Student: The target is 4a-hydroxytetrahydrobiopterin dehydratase from Rhodotorula.

Target sequence: MLAHVLSRQHGARVLSSVTQRMSSTSNAALRRQLASPESLEGLQQKGWIVASGPGEGTQKLTRDYKFPNFIEAWGFMSRVAIWAEKLNHHPEWSNVYNRVSIALTTHDEGNRLTALDVKMADRIEQLAGEQAS

Starting minibinder: MSESARKIYEVVKAVFEAFEEAMADVEDEEEYKALEKRHMRAYLDSLINALRSEDPEISALLSENREELLEAENVDEMLERLKRVLEKV

In silico complex, binder last:
Amino acid sequence: MLAHVLSRQHGARVLSSVTQRMSSTSNAALRRQLASPESLEGLQQKGWIVASGPGEGTQKLTRDYKFPNFIEAWGFMSRVAIWAEKLNHHPEWSNVYNRVSIALTTHDEGNRLTALDVKMADRIEQLAGEQAS
Amino acid sequence: MSESARKIYEVVKAVFEAFEEAMADVEDEEEYKALEKRHMRAYLDSLINALRSEDPEISALLSENREELLEAENVDEMLERLKRVLEKV
């Protein structure tokens, strides 16, 4: 607990400087970039599905998760919600007991898949993996 | 502490760790503290509500100790207080 606070205060200034240089593309810019085929293929290998959306030429990136119980599903959703707000990119999702269904698309790009959808999906996948282990 | 309580503690710990990671780039200490206090309150209230049907005993316990939990200065202290509250079951 204390290590997180001290590490944040001390390392945040240094890491923030390096991270800014390494991660120059803003979320707003990623929202305008169509997702590369390679990035979508990587997510599909992890269990994501590229599905047709409701209109012609639309797509969504979907994933279903199952947890041992409701509180673990709720905790996962809570962590996803934090990152959705941070990235200003929110999923369409549902929860029934221990199951969570997630769909991502970028409405402002005609309901197409963007690099921001990929970034959000990668984060969701990381959060799911941390909970499973 | 019961198995149920231990599981809830670990879930809350993971949520607070996600908050710290997501907000790591917030350099203004005053802004970070405001975001943190808002998160602590919102999450505790959502947890109490979500548990009402799934574990009403723990939901009631958290509700009864709500003000003590929210007096914590940060998420780390709130986790320590939460552990003590949950040890009652």
């Amino acid at each position: 607990m204390l290590a997180h606070v001290l590490s944040r205060q001390h390392g945040a200034r240094v890491l923030s400087s390096v991270t800014q240089r390494m991660s120059s593309t803003s979320n707003a810019a990623l929202r305008r970039q169509l997702a590369s085929p390679e990035s979508l293929e990587g997510l599909q290998q992890k269990g994501w599905i590229v599905a047709s959306g409701p209109g012609e030429g639309t797509q969504k990136l979907t994933r279903d998760y199952k947890f041992p119980n409701f509180i673990e599903a709720w905790g996962f959703m809570s962590r996803v919600a934090i990152w959705a707000e941070k990235l200003n990119h929110h999923p369409e999702w549902s929860n029934v007991y221990n199951r969570v269904s997630i769909a991502l698309t970028t409405h402002d790009e005609g309901n197409r898949l963007t690099a921001l959808d990929v970034k959000m999906a990668d984060r969701i996948e990381q959060l799911a993996g941390e909970q499973a282990s | 502490m019961s198995e149920s309580a231990r599981k809830i503690y670990e879930v809350v710990k993971a949520v607070f760790e996600a908050f710290e990671e997501a907000m790591a780039d917030v350099e203004d200490e005053e802004e970070y503290k405001a975001l943190e206090k808002r998160h602590m309150r919102a999450y505790l209230d959502s947890l109490i509500n979500a548990l009402r049907s799934e574990d009403p005993e723990i939901s009631a316990l958290l509700s009864e100790n709500r003000e003590e939990l929210l007096e914590a200065e940060n998420v780390d202290e709130m986790l320590e207080r939460l552990k003590r509250v949950l040890e009652k079951v």

Tutor: All structures and binding changes here are a computer model's predictions, not measurements.

Student: The first step is K13M+A22R+A50E+L51T. How does it fare?

Tutor: It ranks far worse, with no reliable pose. The binder's Ala22 originally nestles against target Trp83 and Lys86, Ala50 against Phe70 and Trp74, and Leu51 against Ile71. Charged or polar replacements may suit these largely nonpolar contacts poorly. The starting design remains the incumbent.

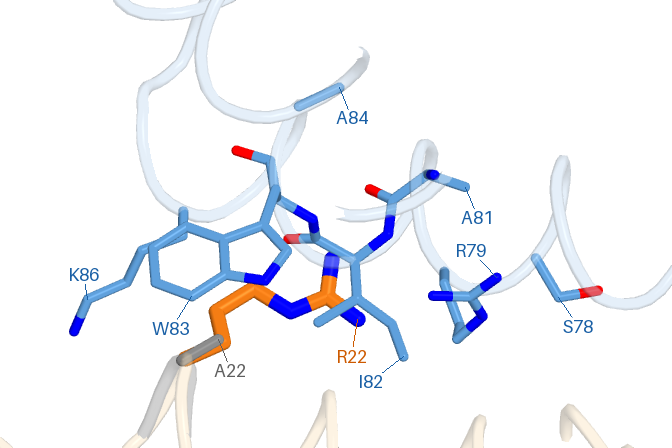
A22R overlaid on the earlier pose near Trp83 and Lys86, with the old side chain gray, the new orange and target residues blue. Only one of the repeated predictions is pictured each time, with dashes for its possible hydrogen bonds; a bond that most other predictions lack is treated as absent in the text.

Student: What about A18D+E29T+A50D?

Tutor: A large predicted loss, again without a trustworthy pose. Binder Ala18 lies against target Arg79, but pairing opposite charges requires room and suitable geometry. Aspartate at 50 could also be costly beside the target's aromatic rings.

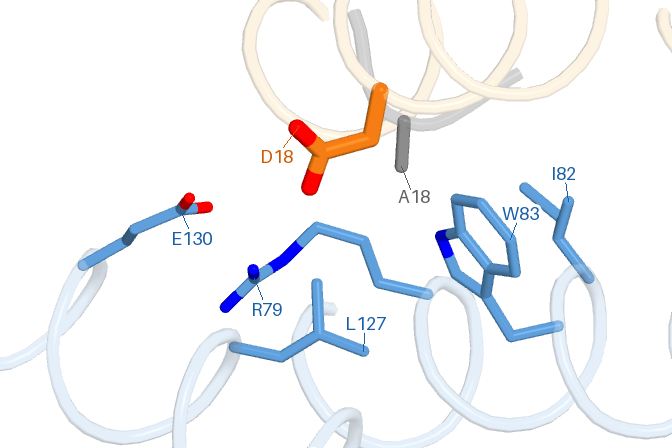
A18D overlaid on the earlier pose near target Arg79 and Trp83.

Student: And V11A alone?

Tutor: It is predicted to bind far worse, and its placement becomes uncertain. Val11, in the binder's first helix, rests on target Ile71 and Glu72. Removing its methyl groups probably leaves an important space unfilled.

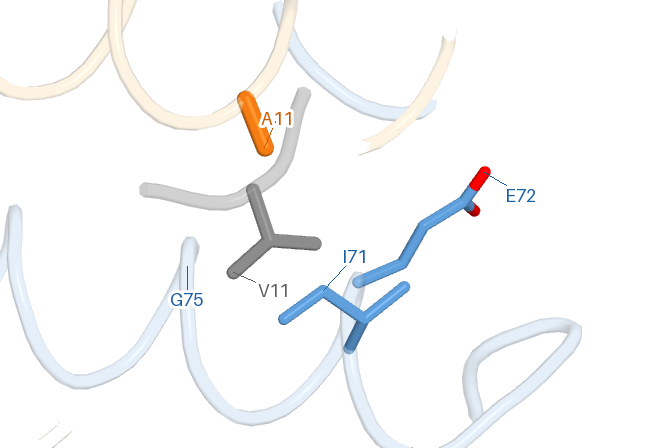
V11A beside target Ile71, Glu72 and Gly75.

Student: Next is K7L+A14Q+V15I.

Tutor: That ranks better and becomes the incumbent. Binder Leu7 adds target Ile71 to the lysine's Glu72 contact. Ile15 reaches Trp74 while keeping Ser78 and Arg79, and Gln14 only grazes the target. The pose shifts, bringing binder Val11 against Trp74 and letting Ser46 hydrogen-bond to it. Better coverage of that ring may help, though no swap is isolated.

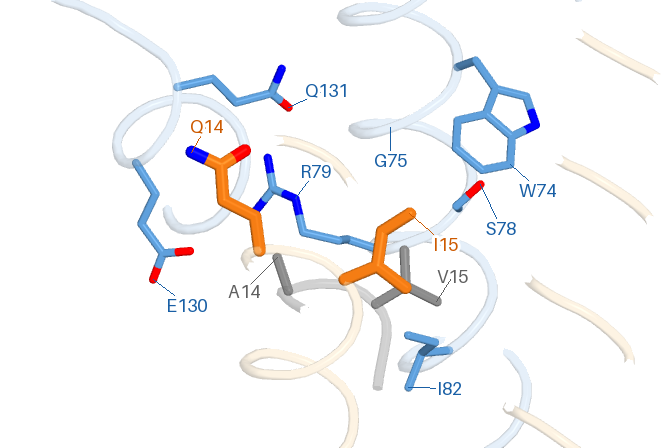
V15I and A14Q near target Trp74, Ser78 and Arg79.

Student: How does A18W+E21Q+Y43L+A50L do?

Tutor: It is predicted to be strongly deleterious, with no dependable pose. The binder's alanines at 18 and 50 may leave little room for larger groups. Glutamine also cannot keep binder Glu21's salt bridge to target Arg123. Any of the swaps could contribute.

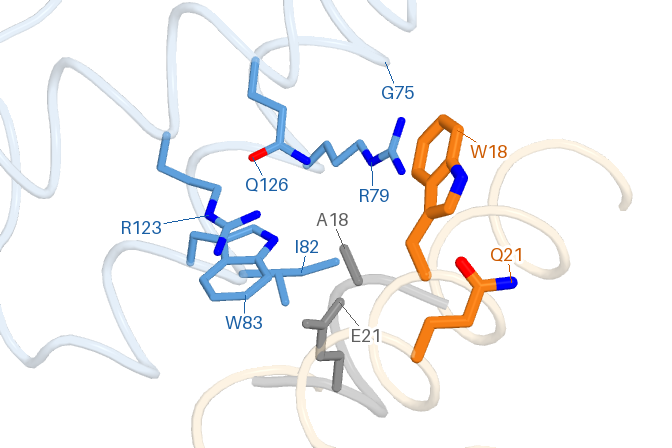
A18W and E21Q near target Arg79, Trp83 and Arg123.

Student: And F19L+D25R+E27D+L51I?

Tutor: Predicted affinity is much lower, and no convincing arrangement emerges. Asp25, in a binder loop, forms a salt bridge with target Lys86, so arginine there plausibly turns attraction into repulsion. The other positions have little or no target contact beforehand.

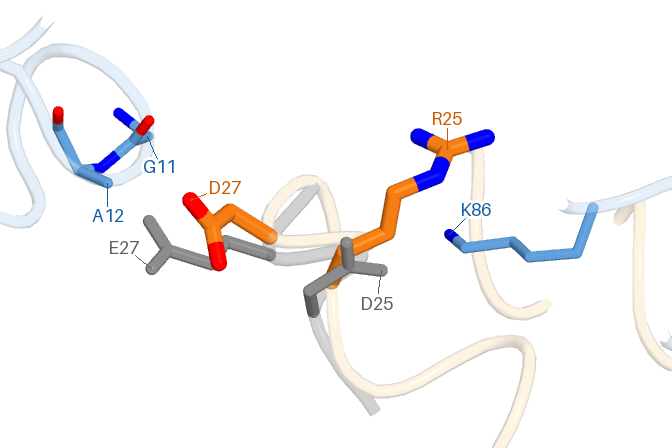
D25R and E27D overlaid on the earlier pose near target Lys86.

Student: What happens with E21D+V26A+E54L?

Tutor: It ranks far worse. The binder's shorter Asp21 loses the bridge to target Arg123 and scarcely reaches Trp83, suggesting that length matters as well as charge. Leu54 keeps the contact with target Phe70, but the pose moves and binder Ala50 leaves Trp74.

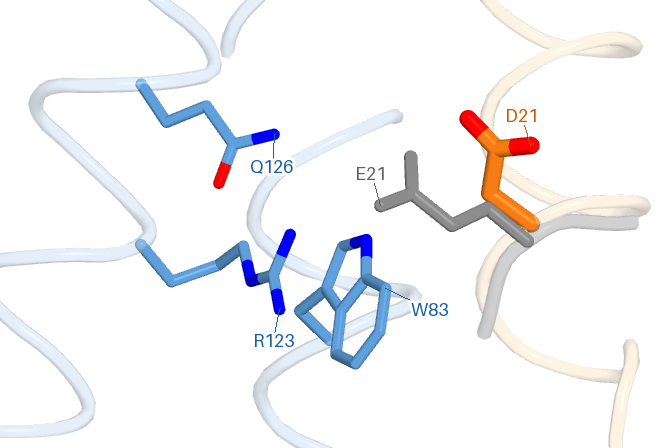
E21D beside target Trp83 and Arg123.

Student: Then F19W+M23F+E54R+S63A?

Tutor: A predicted gain, and the new incumbent. Binder Trp19 and Phe23 settle against target Ile82 and Lys86, which their predecessors only brush. Arg54, in the second helix, keeps target Phe70 and adds Tyr97, while Ala63 is away from the interface. The shift also separates binder Glu21 from the like-charged target Glu130. Broader packing and less repulsion may both contribute.

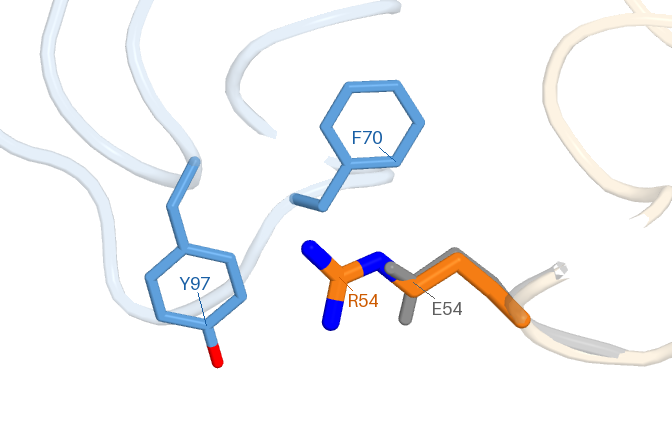
E54R near target Phe70 and Tyr97, with the old binder overlaid on the new pose.

Student: What does I15E+E29Y+Y43E do?

Tutor: It is predicted to bind worse. Binder Glu15 stays by target Arg79 but loses Trp74 and Gly75. Glu43 trades Ser78 and Ile82 for Trp74, and Tyr29 makes no lasting contact. Shielding acidic groups from water in this patch is probably costly.

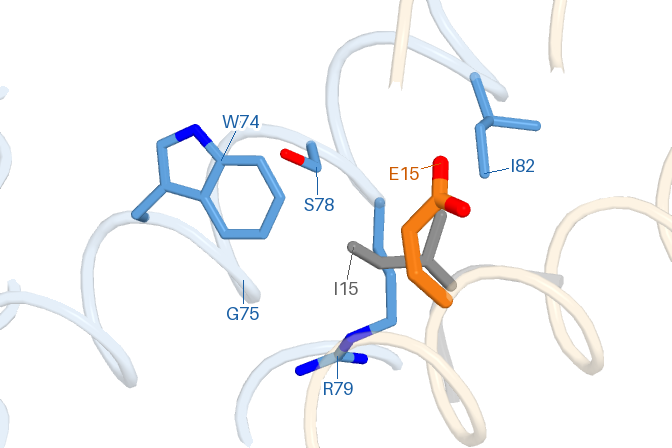
I15E among target Trp74, Ser78, Arg79 and Ile82.

Student: And S46N?

Tutor: It is predicted to be neutral, so the incumbent stays. Binder Ser46's hydrogen bond to target Trp74 gives way to a faint contact, suggesting that this bond is dispensable.

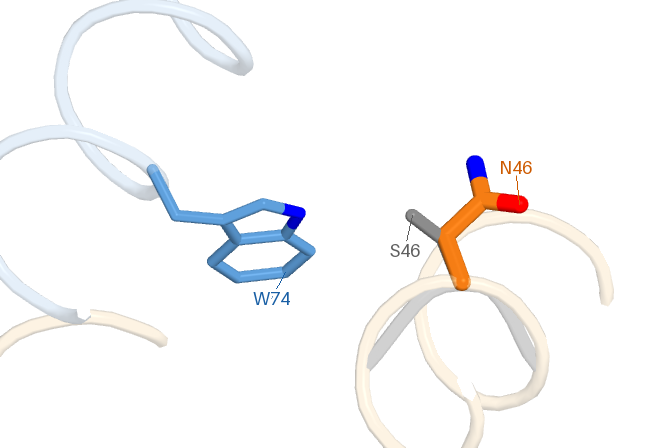
S46N beside target Trp74, with the old binder overlaid on the new pose.

Student: How about L7F+I8V+Y43R+L47E?

Tutor: A large predicted loss, with the pose unresolved. In the incumbent, binder Leu47 leans on target Trp74, and Tyr43 on Ser78 and Ile82. Charges at both sites may spoil that packing, though the first-helix swaps could matter too.

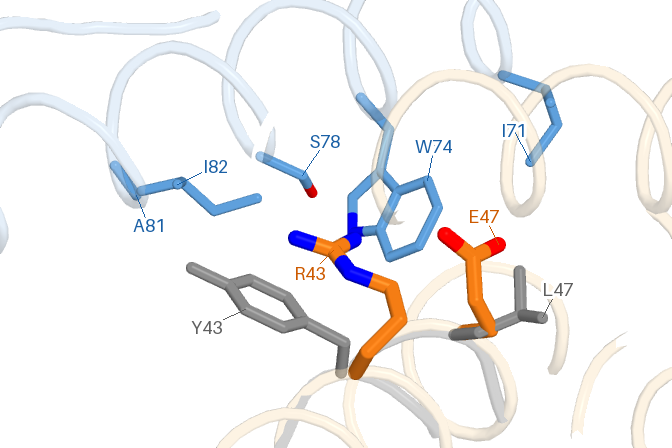
Y43R and L47E overlaid on the earlier pose near target Trp74, Ser78 and Ile82.

Student: Next comes H39Y+A50V+L51W+R54Y.

Tutor: That ranks far worse. Binder Tyr39 lacks the histidine's hydrogen bond to target Glu85, and Tyr54 misses Tyr97. Val50 and Trp51 keep their partners, but their bulk may displace the binder, whose Ile15 loses target Arg79.

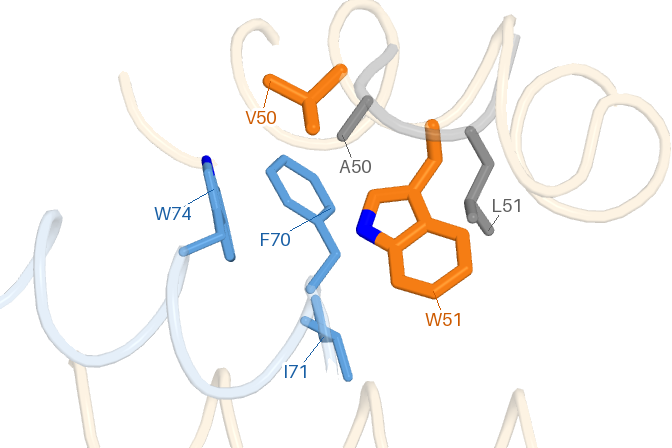
A50V and L51W against target Phe70, Ile71 and Trp74.

Student: And I15M+E27H+Y43L+R54V?

Tutor: Predicted affinity is far lower. Binder Met15 loses target Gly75, His27 gives up a salt bridge to Arg21, and Val54 falls short of Tyr97. Leu43 has no steady partner, and binder Ala50 slips off Phe70. The losses are too scattered to blame one swap.

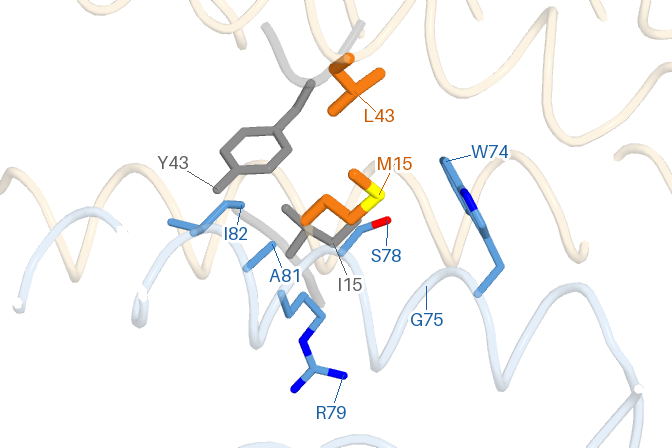
I15M and Y43L near target Trp74, Ser78 and Ile82.

Student: What about H39F by itself?

Tutor: It is predicted to be strongly deleterious. The binder's phenylalanine cannot hydrogen-bond to target Glu85 and rests on Ile82 instead. As the pose shifts, binder Val11 and Ile15 both leave Trp74, which may matter more than the lost bond.

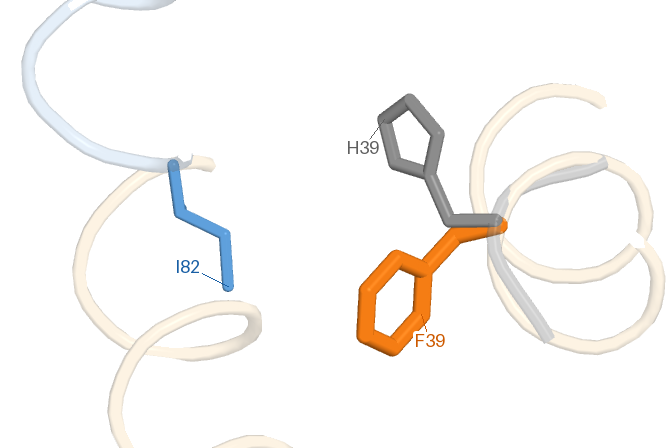
H39F beside target Ile82, with the old binder overlaid on the new pose.

Student: And Y43L alone?

Tutor: It ranks better and becomes the incumbent. Binder Leu43 meets target Trp74 in place of the tyrosine's Ser78 and Ile82, and binder His39 now covers Ile82. The smaller nonpolar side chain may let the helix seat better. Its earlier appearances in losing combinations show how a swap's effect can be masked or altered by its companions.

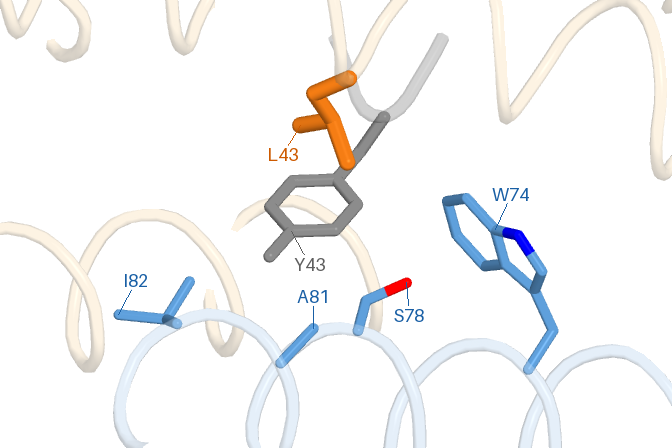
Y43L near target Trp74, Ser78 and Ile82.

Student: How does D25E+E29D+L47K+R54Y fare?

Tutor: It is predicted to bind much worse. Binder Glu25 loses the bridge to target Lys86 and merely skims the region around Ser16, while binder Ala22 also loses its packing against Lys86. Lys47 still touches target Trp74 but brings a charge there. Tyr54 retains both Phe70 and Tyr97, so the trouble may lie elsewhere.

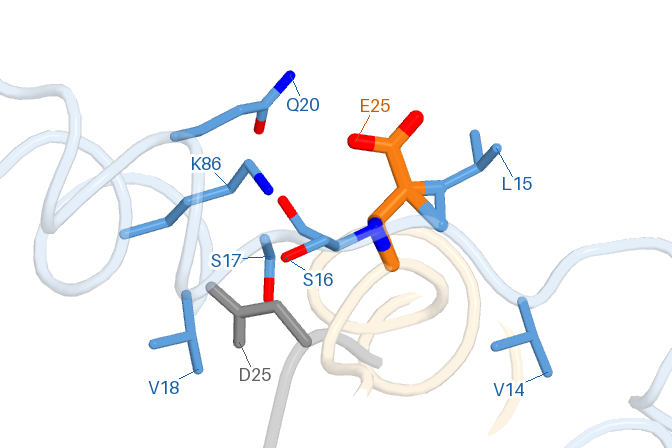
D25E near target Ser16, Ser17 and Lys86.

Student: And I15V+F23Y+R38K+R54I?

Tutor: It ranks about the same, leaving the incumbent in place. Binder Val15 loses target Trp74 and Ile54 loses Tyr97, while Tyr23 keeps Lys86 and Lys38 stays clear of the target. Neither lost contact seems essential here, although offsetting effects are possible.

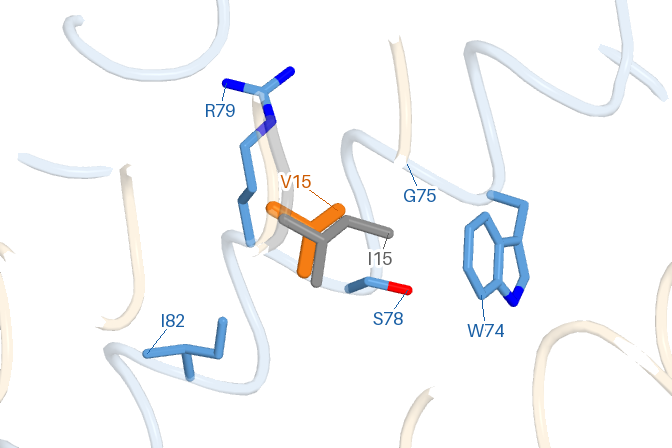
I15V among target Trp74, Gly75, Ser78 and Arg79.

Student: Which design is best overall?

Tutor: The one carrying K7L+A14Q+V15I+F19W+M23F+Y43L+E54R+S63A. It ranks far better than the start, and its interface is predicted with confidence.

Final sequence: MSESARLIYEVVKQIFEAWEEAFADVEDEEEYKALEKRHMRALLDSLINALRSRDPEISALLAENREELLEAENVDEMLERLKRVLEKV

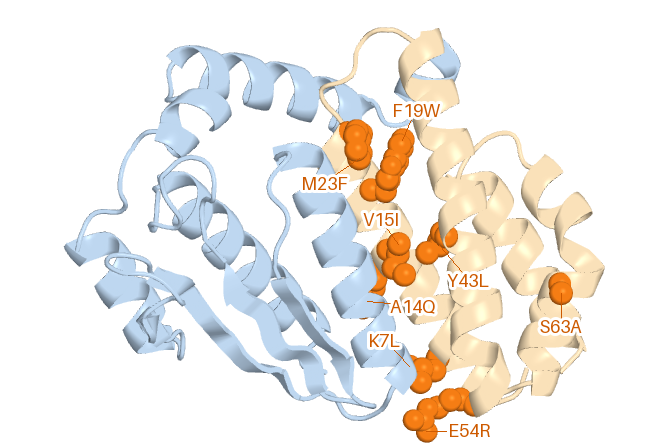
The final complex, with the target pale blue, the binder pale orange and side chains changed from the start as orange spheres.

Student: So what does this target want from a binder?

Tutor: The predictions favor nonpolar side chains around target Trp74, supplied by binder Val11, Ile15, Leu43, Leu47 and Ala50, with Leu7 covering target Ile71. The clearest evidence comes from single swaps, which favor valine over alanine at 11, leucine over tyrosine at 43 and histidine over phenylalanine at 39.

Evidence from combined swaps is less certain. It favors aromatic residues at binder positions 19 and 23, against target Ile82 and Lys86, and small ones at 18, 22 and 50. It also favors keeping binder Glu21 paired with target Arg123 and binder Asp25 with target Lys86. Binder position 54 covers target Phe70 and appears to accept arginine or isoleucine.

The changes to avoid, by these predictions, are charges in the Trp74 patch, bulk at those alanines, and changes of length or charge at those two salt bridges.